Interviewer: The target is a type II toxin-antitoxin system mRNA interferase toxin of the RelE/StbE family, from Apilactobacillus.

Target sequence: MIVTGVNLMAKLRFRPSRDFNIELKRLSKLDRSIVSEVRAAIDILLEMNSLPEEFKDHQLKNELSDYREFHIRDTPKYRQPSQINDVIITYSVNYGDLVLTAIHIGTHKSIFGK

Starting minibinder sequence: MAEELTPEERERRRVAARILERQMRRDFPDDYEEYERILRERGPEAALEFLRRRYPGSEHPSRVLFIRFILEELKEEQ

Predicted starting complex, target first:
Amino acid sequence: MIVTGVNLMAKLRFRPSRDFNIELKRLSKLDRSIVSEVRAAIDILLEMNSLPEEFKDHQLKNELSDYREFHIRDTPKYRQPSQINDVIITYSVNYGDLVLTAIHIGTHKSIFGK
Amino acid sequence: MAEELTPEERERRRVAARILERQMRRDFPDDYEEYERILRERGPEAALEFLRRRYPGSEHPSRVLFIRFILEELKEEQ
Repeated sequence: MIVTGVNLMAKLRFRPSRDFNIELKRLSKLDRSIVSEVRAAIDILLEMNSLPEEFKDHQLKNELSDYREFHIRDTPKYRQPSQINDVIITYSVNYGDLVLTAIHIGTHKSIFGK
Repeated sequence: MAEELTPEERERRRVAARILERQMRRDFPDDYEEYERILRERGPEAALEFLRRRYPGSEHPSRVLFIRFILEELKEEQ
């Protein structure tokens, strides 16, 4: 039965990949505040199954179209990207199992190459 | 013509603001205490200016959202 109006969706479970955990640990040694920023964004995503526009959450293109990405940090205008000022997360959601898998965290360069 | 937020989008922003406030209290307690002190002693405009200087928007999407939602709450009160 479909109820019109406000519905509560089942909460997604969070499953970080091995690579994500390694990458996050490495970043946290460079800047510990990244951990809290990641936790906040993931909590929002798990609670609402979406992110506010400021995170630039979007589906990836072409062969990566099963994945999405969003931004934890944006490179400041007039500066070059670095490990701690260009930080994105790639992820996927399995709606059958209700699992959100965080796949990679890092720079555009480290995740996608040149 | 201004765009109106749907009820669902407004609720999403409110949930995000609550999560971000909790994170700031937990992970940046000195900043949160300073914000509250400035708010109490100098009022909301000074407190928001402190947050804008402390958390530049182009680098920290989660903190931009926190500041924006505080501004929206202050406007609703007066």

Designer: Every structure and every effect on binding described here is computed rather than measured.

Interviewer: What does aspartate in place of the binder's Glu59 do?

Designer: Predicted binding is essentially unchanged. This loop residue shortens but keeps its charge, and neither version has a reliable position on the target. The starting design remains the template, the best so far, on which each mutant is built.

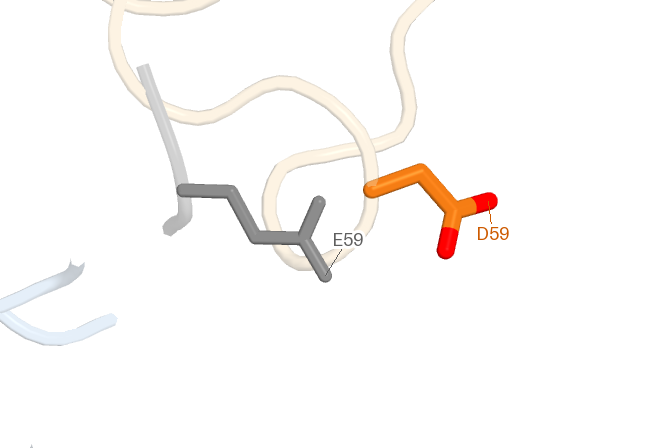
Aspartate in place of Glu59, with the old side chain gray and the new one orange; target residues, blue when drawn, are out of range here. Only one of the repeated predictions is pictured each time, with dashes for its possible hydrogen bonds; the text goes by what most predictions agree on, which may be fewer bonds.

Interviewer: And alanine in place of Arg13, in helix 1?

Designer: That is predicted to weaken binding. A long, positive side chain is removed, but without a dependable model of the complex, no contact explains the loss.

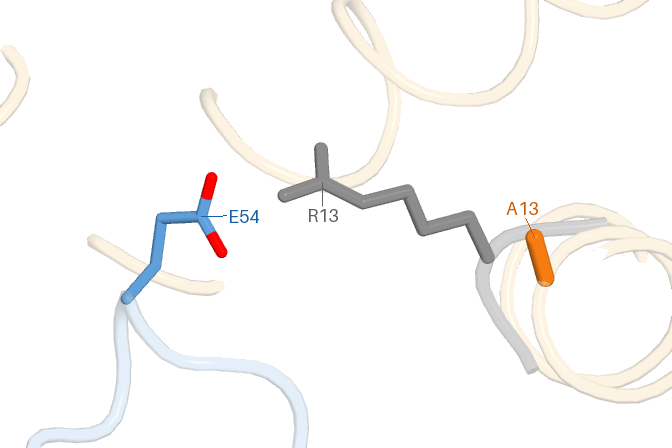
Alanine in place of Arg13, with target Glu54.

Interviewer: What about proline in place of Val15, arginine in place of Ile19, tyrosine in place of Arg26 and methionine in place of Leu65?

Designer: The predicted effect is negative. Proline could distort helix 1, but the binder's placement remains uncertain and no single mutation can be blamed.

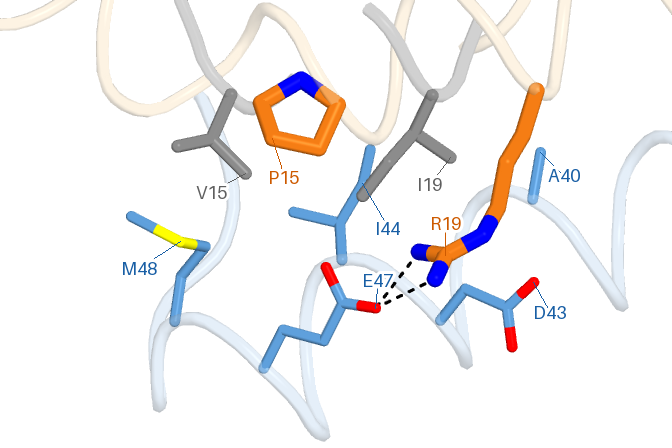
Arginine in place of Ile19 and proline in place of Val15, with target Ala40, Asp43, Ile44, Glu47 and Met48.

Interviewer: Methionine in place of Ala16, with leucine in place of Phe28?

Designer: Predicted binding is weaker. Helix 1 gains bulk and the following loop loses an aromatic ring, with no trustworthy contacts to show which matters.

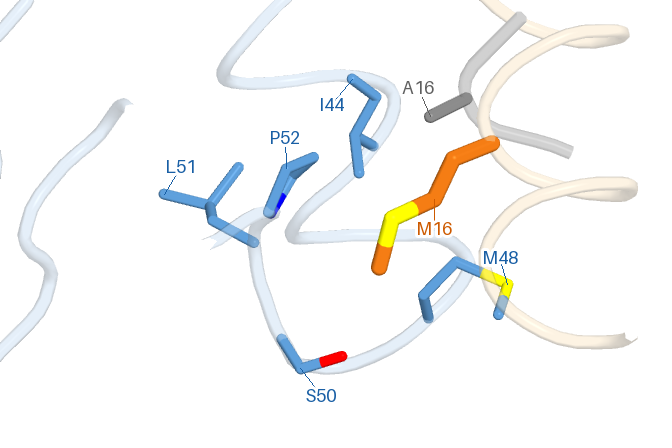
Methionine in place of Ala16, with target Ile44, Met48 and Pro52.

Interviewer: How about lysine in place of Gln23, asparagine in place of Asp27, glycine in place of Glu59 and methionine in place of Arg68?

Designer: Together they are predicted to diminish binding. Each alters a charge, but the complex is too uncertain to suggest a cause.

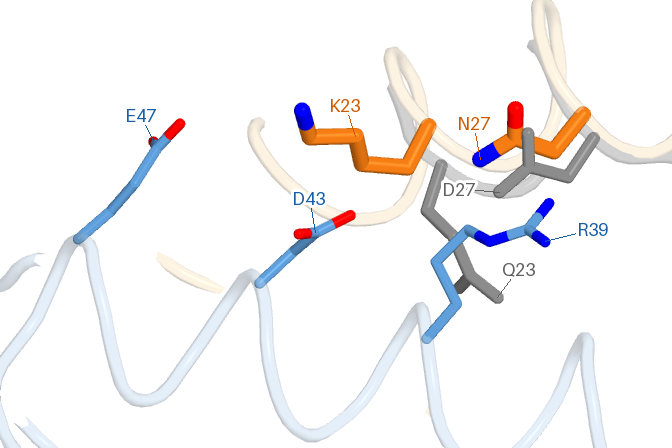
Lysine in place of Gln23 and asparagine in place of Asp27, with target Arg39, Asp43 and Glu47.

Interviewer: And glycine in place of Asp27, threonine in place of Ser58, and glutamate in place of both Phe28 and Leu65?

Designer: This mutant is predicted to weaken binding. Two hydrophobic side chains become acidic, which might cost packing, though no reliable contacts confirm it.

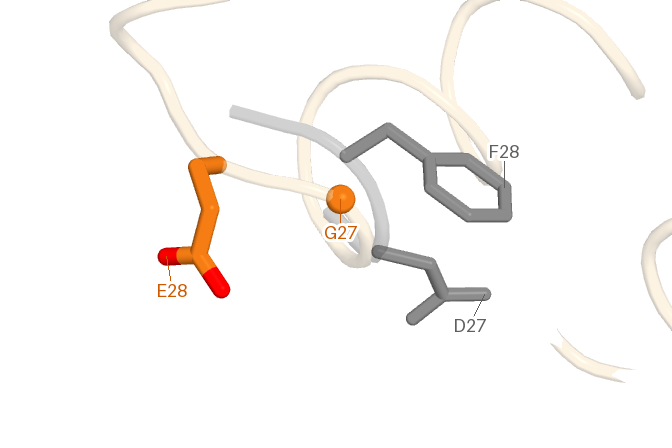
Glutamate in place of Phe28 and glycine in place of Asp27, with no target residue close enough to draw.

Interviewer: What does glycine in place of Glu59 do alone?

Designer: The predicted effect is neutral, and placement is still unresolved. Both shortening and removing this side chain are tolerated, so it seems to contribute little here. The template is still the starting design.

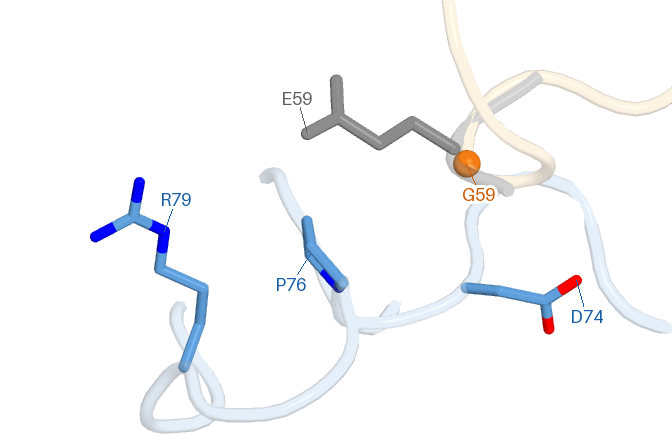
Glycine in place of Glu59, with target Asp74, Pro76 and Arg79.

Interviewer: Isoleucine in place of Leu48, in helix 3?

Designer: It is predicted to boost binding, and this mutant becomes the template. The binder now has a credible position on the target, yet its Ile48 makes no consistent contact there. Branching nearer the backbone may adjust how the binder's helices pack, but the contacts don't explain the gain.

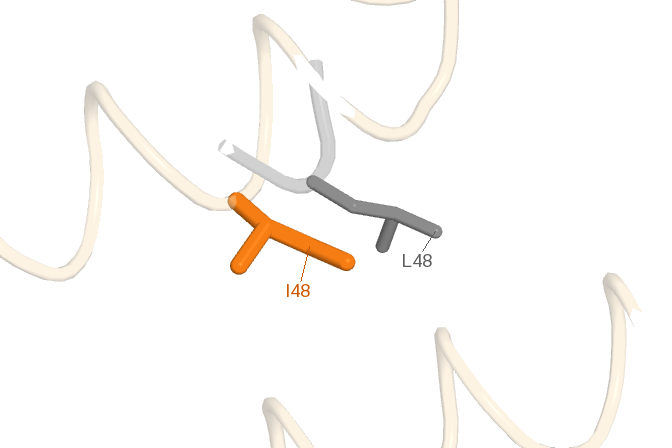
Isoleucine in place of Leu48, with no target residue close enough to draw.

Interviewer: What about arginine in place of Ile19 by itself?

Designer: Predicted binding is much weaker. In the template, Ile19 on helix 1 rests against Asp43, Ile44 and Glu47 of a target helix; with arginine, no convincing arrangement emerges. Despite the nearby acids, this spot appears to suit compact hydrophobic packing more than a long, charged side chain.

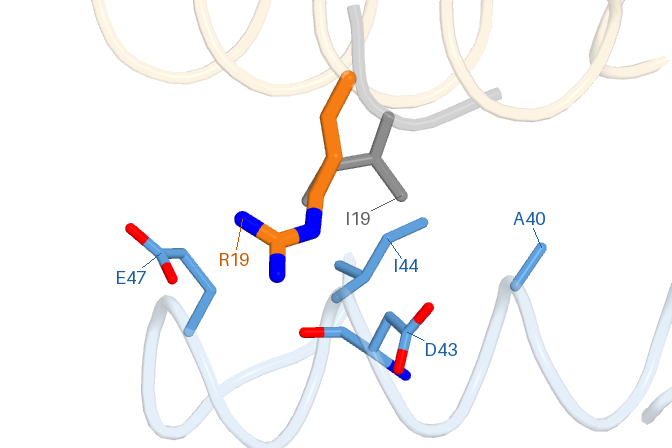
Arginine in place of Ile19, with target Ala40, Asp43, Ile44 and Glu47.

Interviewer: Phenylalanine in place of Leu20, plus methionine in place of Gln23?

Designer: The pair is predicted to strengthen binding, and both join the template. Binder Leu20 meets only target Ile44, whereas the larger ring also reaches Ala40 and Phe55. Binder Met23 gives up glutamine's hydrogen bond to target Ser36 but still lies against Ser36 and Ala40. Binder Arg18 also gains a salt bridge to target Glu47, and binder Ile19 reaches Ala40. Broader hydrophobic coverage by helix 1 probably helps, though the credit can't be divided.

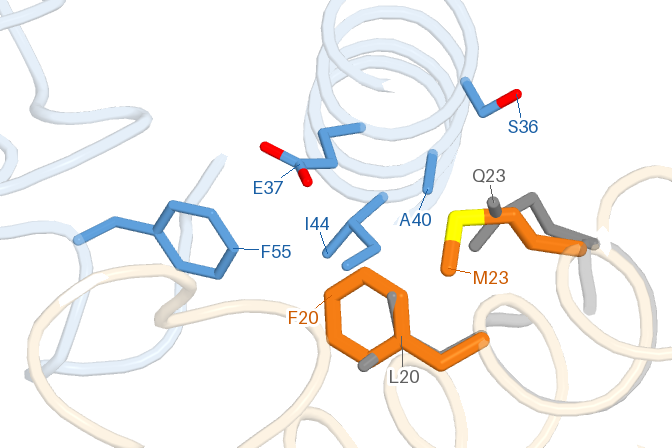
Methionine in place of Gln23 and phenylalanine in place of Leu20, with target Ser36, Ala40, Ile44 and Phe55.

Interviewer: And arginine in place of Val15?

Designer: The predicted effect is negative. Valine touches target Glu47 and Met48, while arginine keeps only Met48. Binder Arg18 and Arg22 lose their salt bridges to target Glu47 and Asp43, and binder Leu65 leaves target Glu54, although binder Ser62 picks up target Phe55. Another arginine on this stretch of helix may unsettle the existing charge pairs.

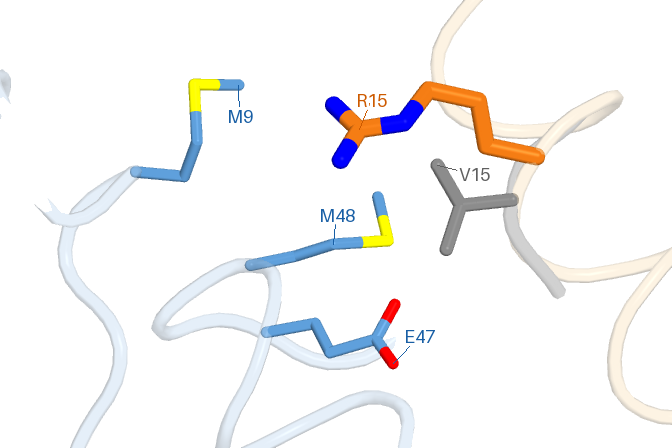
Arginine in place of Val15, with target Met9, Glu47 and Met48.

Interviewer: What happens with alanine in place of Arg12, arginine in place of His60, aspartate in place of Arg63 and phenylalanine in place of Leu65?

Designer: They are predicted to diminish binding sharply, and the binder has no clear placement. In the template, Arg12 hydrogen-bonds to target Ser50, His60 leans on target Arg73, Arg63 forms a salt bridge with target Glu37, and Leu65 covers target Pro52, Glu54 and Phe55. The new Arg60 and Asp63 would each face a like charge, a plausible but unisolated cause.

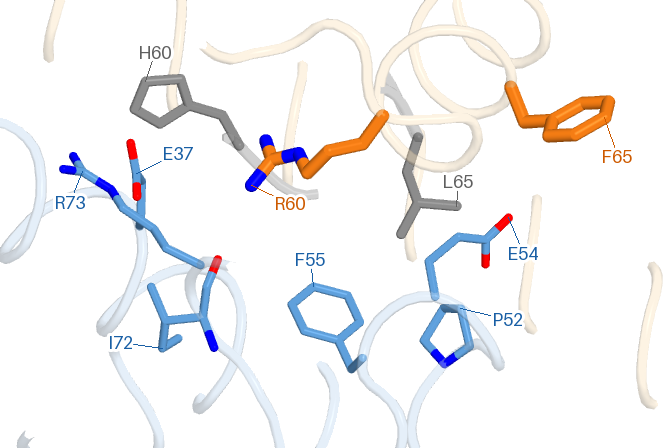
Arginine in place of His60 and phenylalanine in place of Leu65, with target Pro52, Glu54, Phe55 and Arg73.

Interviewer: Leucine in place of both Phe20 and Ile48, lysine in place of Met23 and glutamine in place of Gly57?

Designer: Predicted binding is weaker, and the binder sits differently. Its residue 20 moves from target Ala40, Ile44 and Phe55 to Pro52, Glu54 and Phe55. Its residue 23 leaves target Ser36 and Ala40, forming a salt bridge with Asp74 and a hydrogen bond to the His71 backbone. Binder positions 48 and 57 make no lasting contact either way. The new polar bonds apparently don't offset undoing the earlier gains.

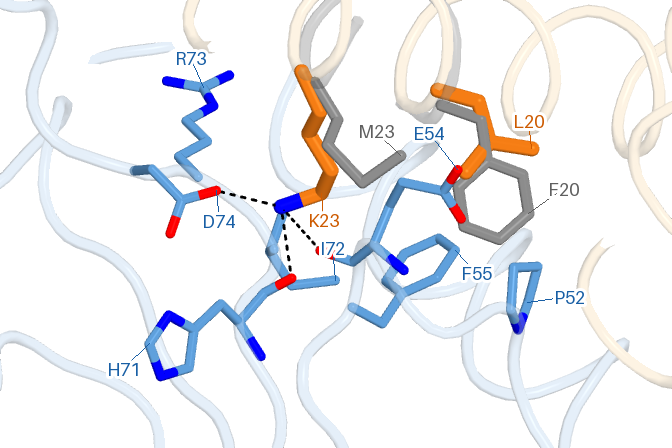
Lysine in place of Met23 and leucine in place of Phe20, with target Pro52, Glu54, Phe55, His71 and Asp74.

Interviewer: What if arginine in place of Val15 accompanies lysine in place of Met23?

Designer: The predicted effect is strongly negative. The template's packing against target Glu47, Met48, Ser36 and Ala40 gives way to an uncertain complex. Arg15 alone costs less, so lysine seems to add harm, perhaps by putting charge where methionine covers target Ala40.

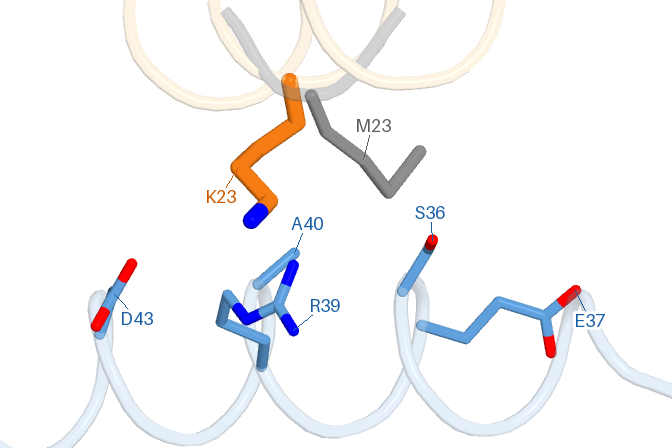
Lysine in place of Met23, with target Ser36, Glu37, Arg39 and Ala40.

Interviewer: How about histidine in place of Arg13, glycine in place of Asp27, threonine in place of Ser62 and proline in place of Leu65?

Designer: Predicted binding is much stronger, and all four enter the template. In helix 4, Ser62 only grazes target Glu37 and Phe55, while threonine, with its extra methyl, nestles against both and Ile72 and hydrogen-bonds to Glu37. Binder Pro65 keeps target Pro52 and Glu54 but releases Phe55. Binder His13 loses a faint contact with target Glu54, and Gly27 loses aspartate's hydrogen bond to target Ser36.

Elsewhere, binder Phe20 gains target Pro52, and binder Met23 and Phe28 gain target Glu37. Binder Arg12, Val15 and Ala16 lose, respectively, a hydrogen bond to target Ser50 and contacts with Met48 and Ile44. A closer fit around Glu37 may explain the gain, but no mutation is isolated.

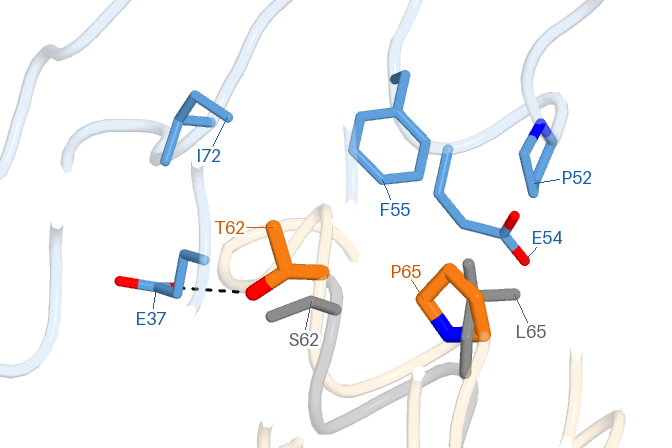
Proline in place of Leu65 and threonine in place of Ser62, with target Glu37, Pro52, Glu54, Phe55 and Ile72.

Interviewer: And phenylalanine in place of Gly27, isoleucine in place of Pro61, and histidine in place of both Phe28 and Arg68?

Designer: These are predicted to weaken binding greatly, leaving no dependable arrangement. In the template, loop residue Pro61 fits against target Phe55 and His71 through Asp74, Phe28 meets target Ser33 and Glu37, and Arg68 pairs with target Glu54. Binder Gly27 skims target Ser33 and Ser36, where a ring might not fit. Any of these changes could be responsible.

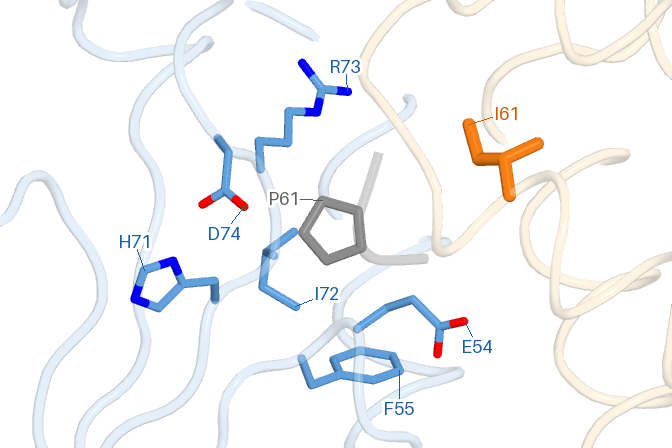
Isoleucine in place of Pro61, with target Phe55, His71, Ile72, Arg73 and Asp74.

Interviewer: Which design is best overall?

Designer: The one carrying His13, Phe20, Met23, Gly27, Ile48, Thr62 and Pro65, whose predicted binding is much stronger than the starting design's: MAEELTPEERERHRVAARIFERMMRRGFPDDYEEYERILRERGPEAAIEFLRRRYPGSEHPTRVPFIRFILEELKEEQ

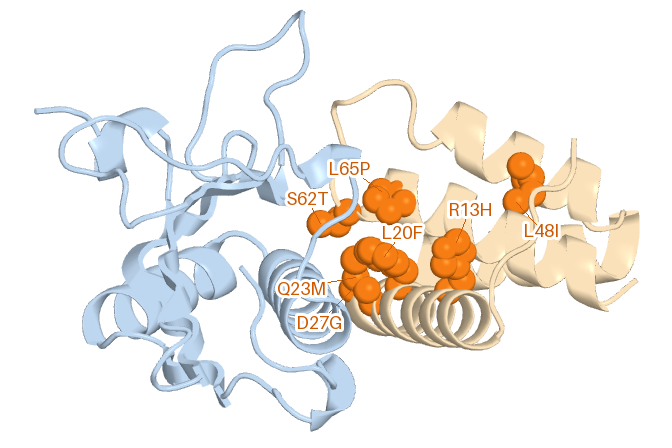
The whole final complex, with the target pale blue, the binder pale orange and side chains that differ from the start as orange spheres.

Interviewer: So what does this target want from a binder?

Designer: The predictions favor hydrophobic side chains at binder positions 15, 19, 20, 23 and 28, covering the target helix from Ser33 to Glu47 and reaching Pro52 and Phe55. They favor compact residues, as in binder Pro61, Thr62 and Pro65, around target Glu54, Phe55 and Ile72, with Thr62 hydrogen-bonding to target Glu37. Binder Arg63 and Arg68 supply positive partners for target Glu37 and Glu54, and binder Ile48 seems to help indirectly.

They disfavor arginine at binder positions 15 and 19 and, apparently, lysine at 23, however inviting the target's acids look. With less certainty, since those mutations come in groups, they also argue against replacing binder Pro61, breaking the helix 4 salt bridges, or setting like charges opposite target Glu37 and Arg73.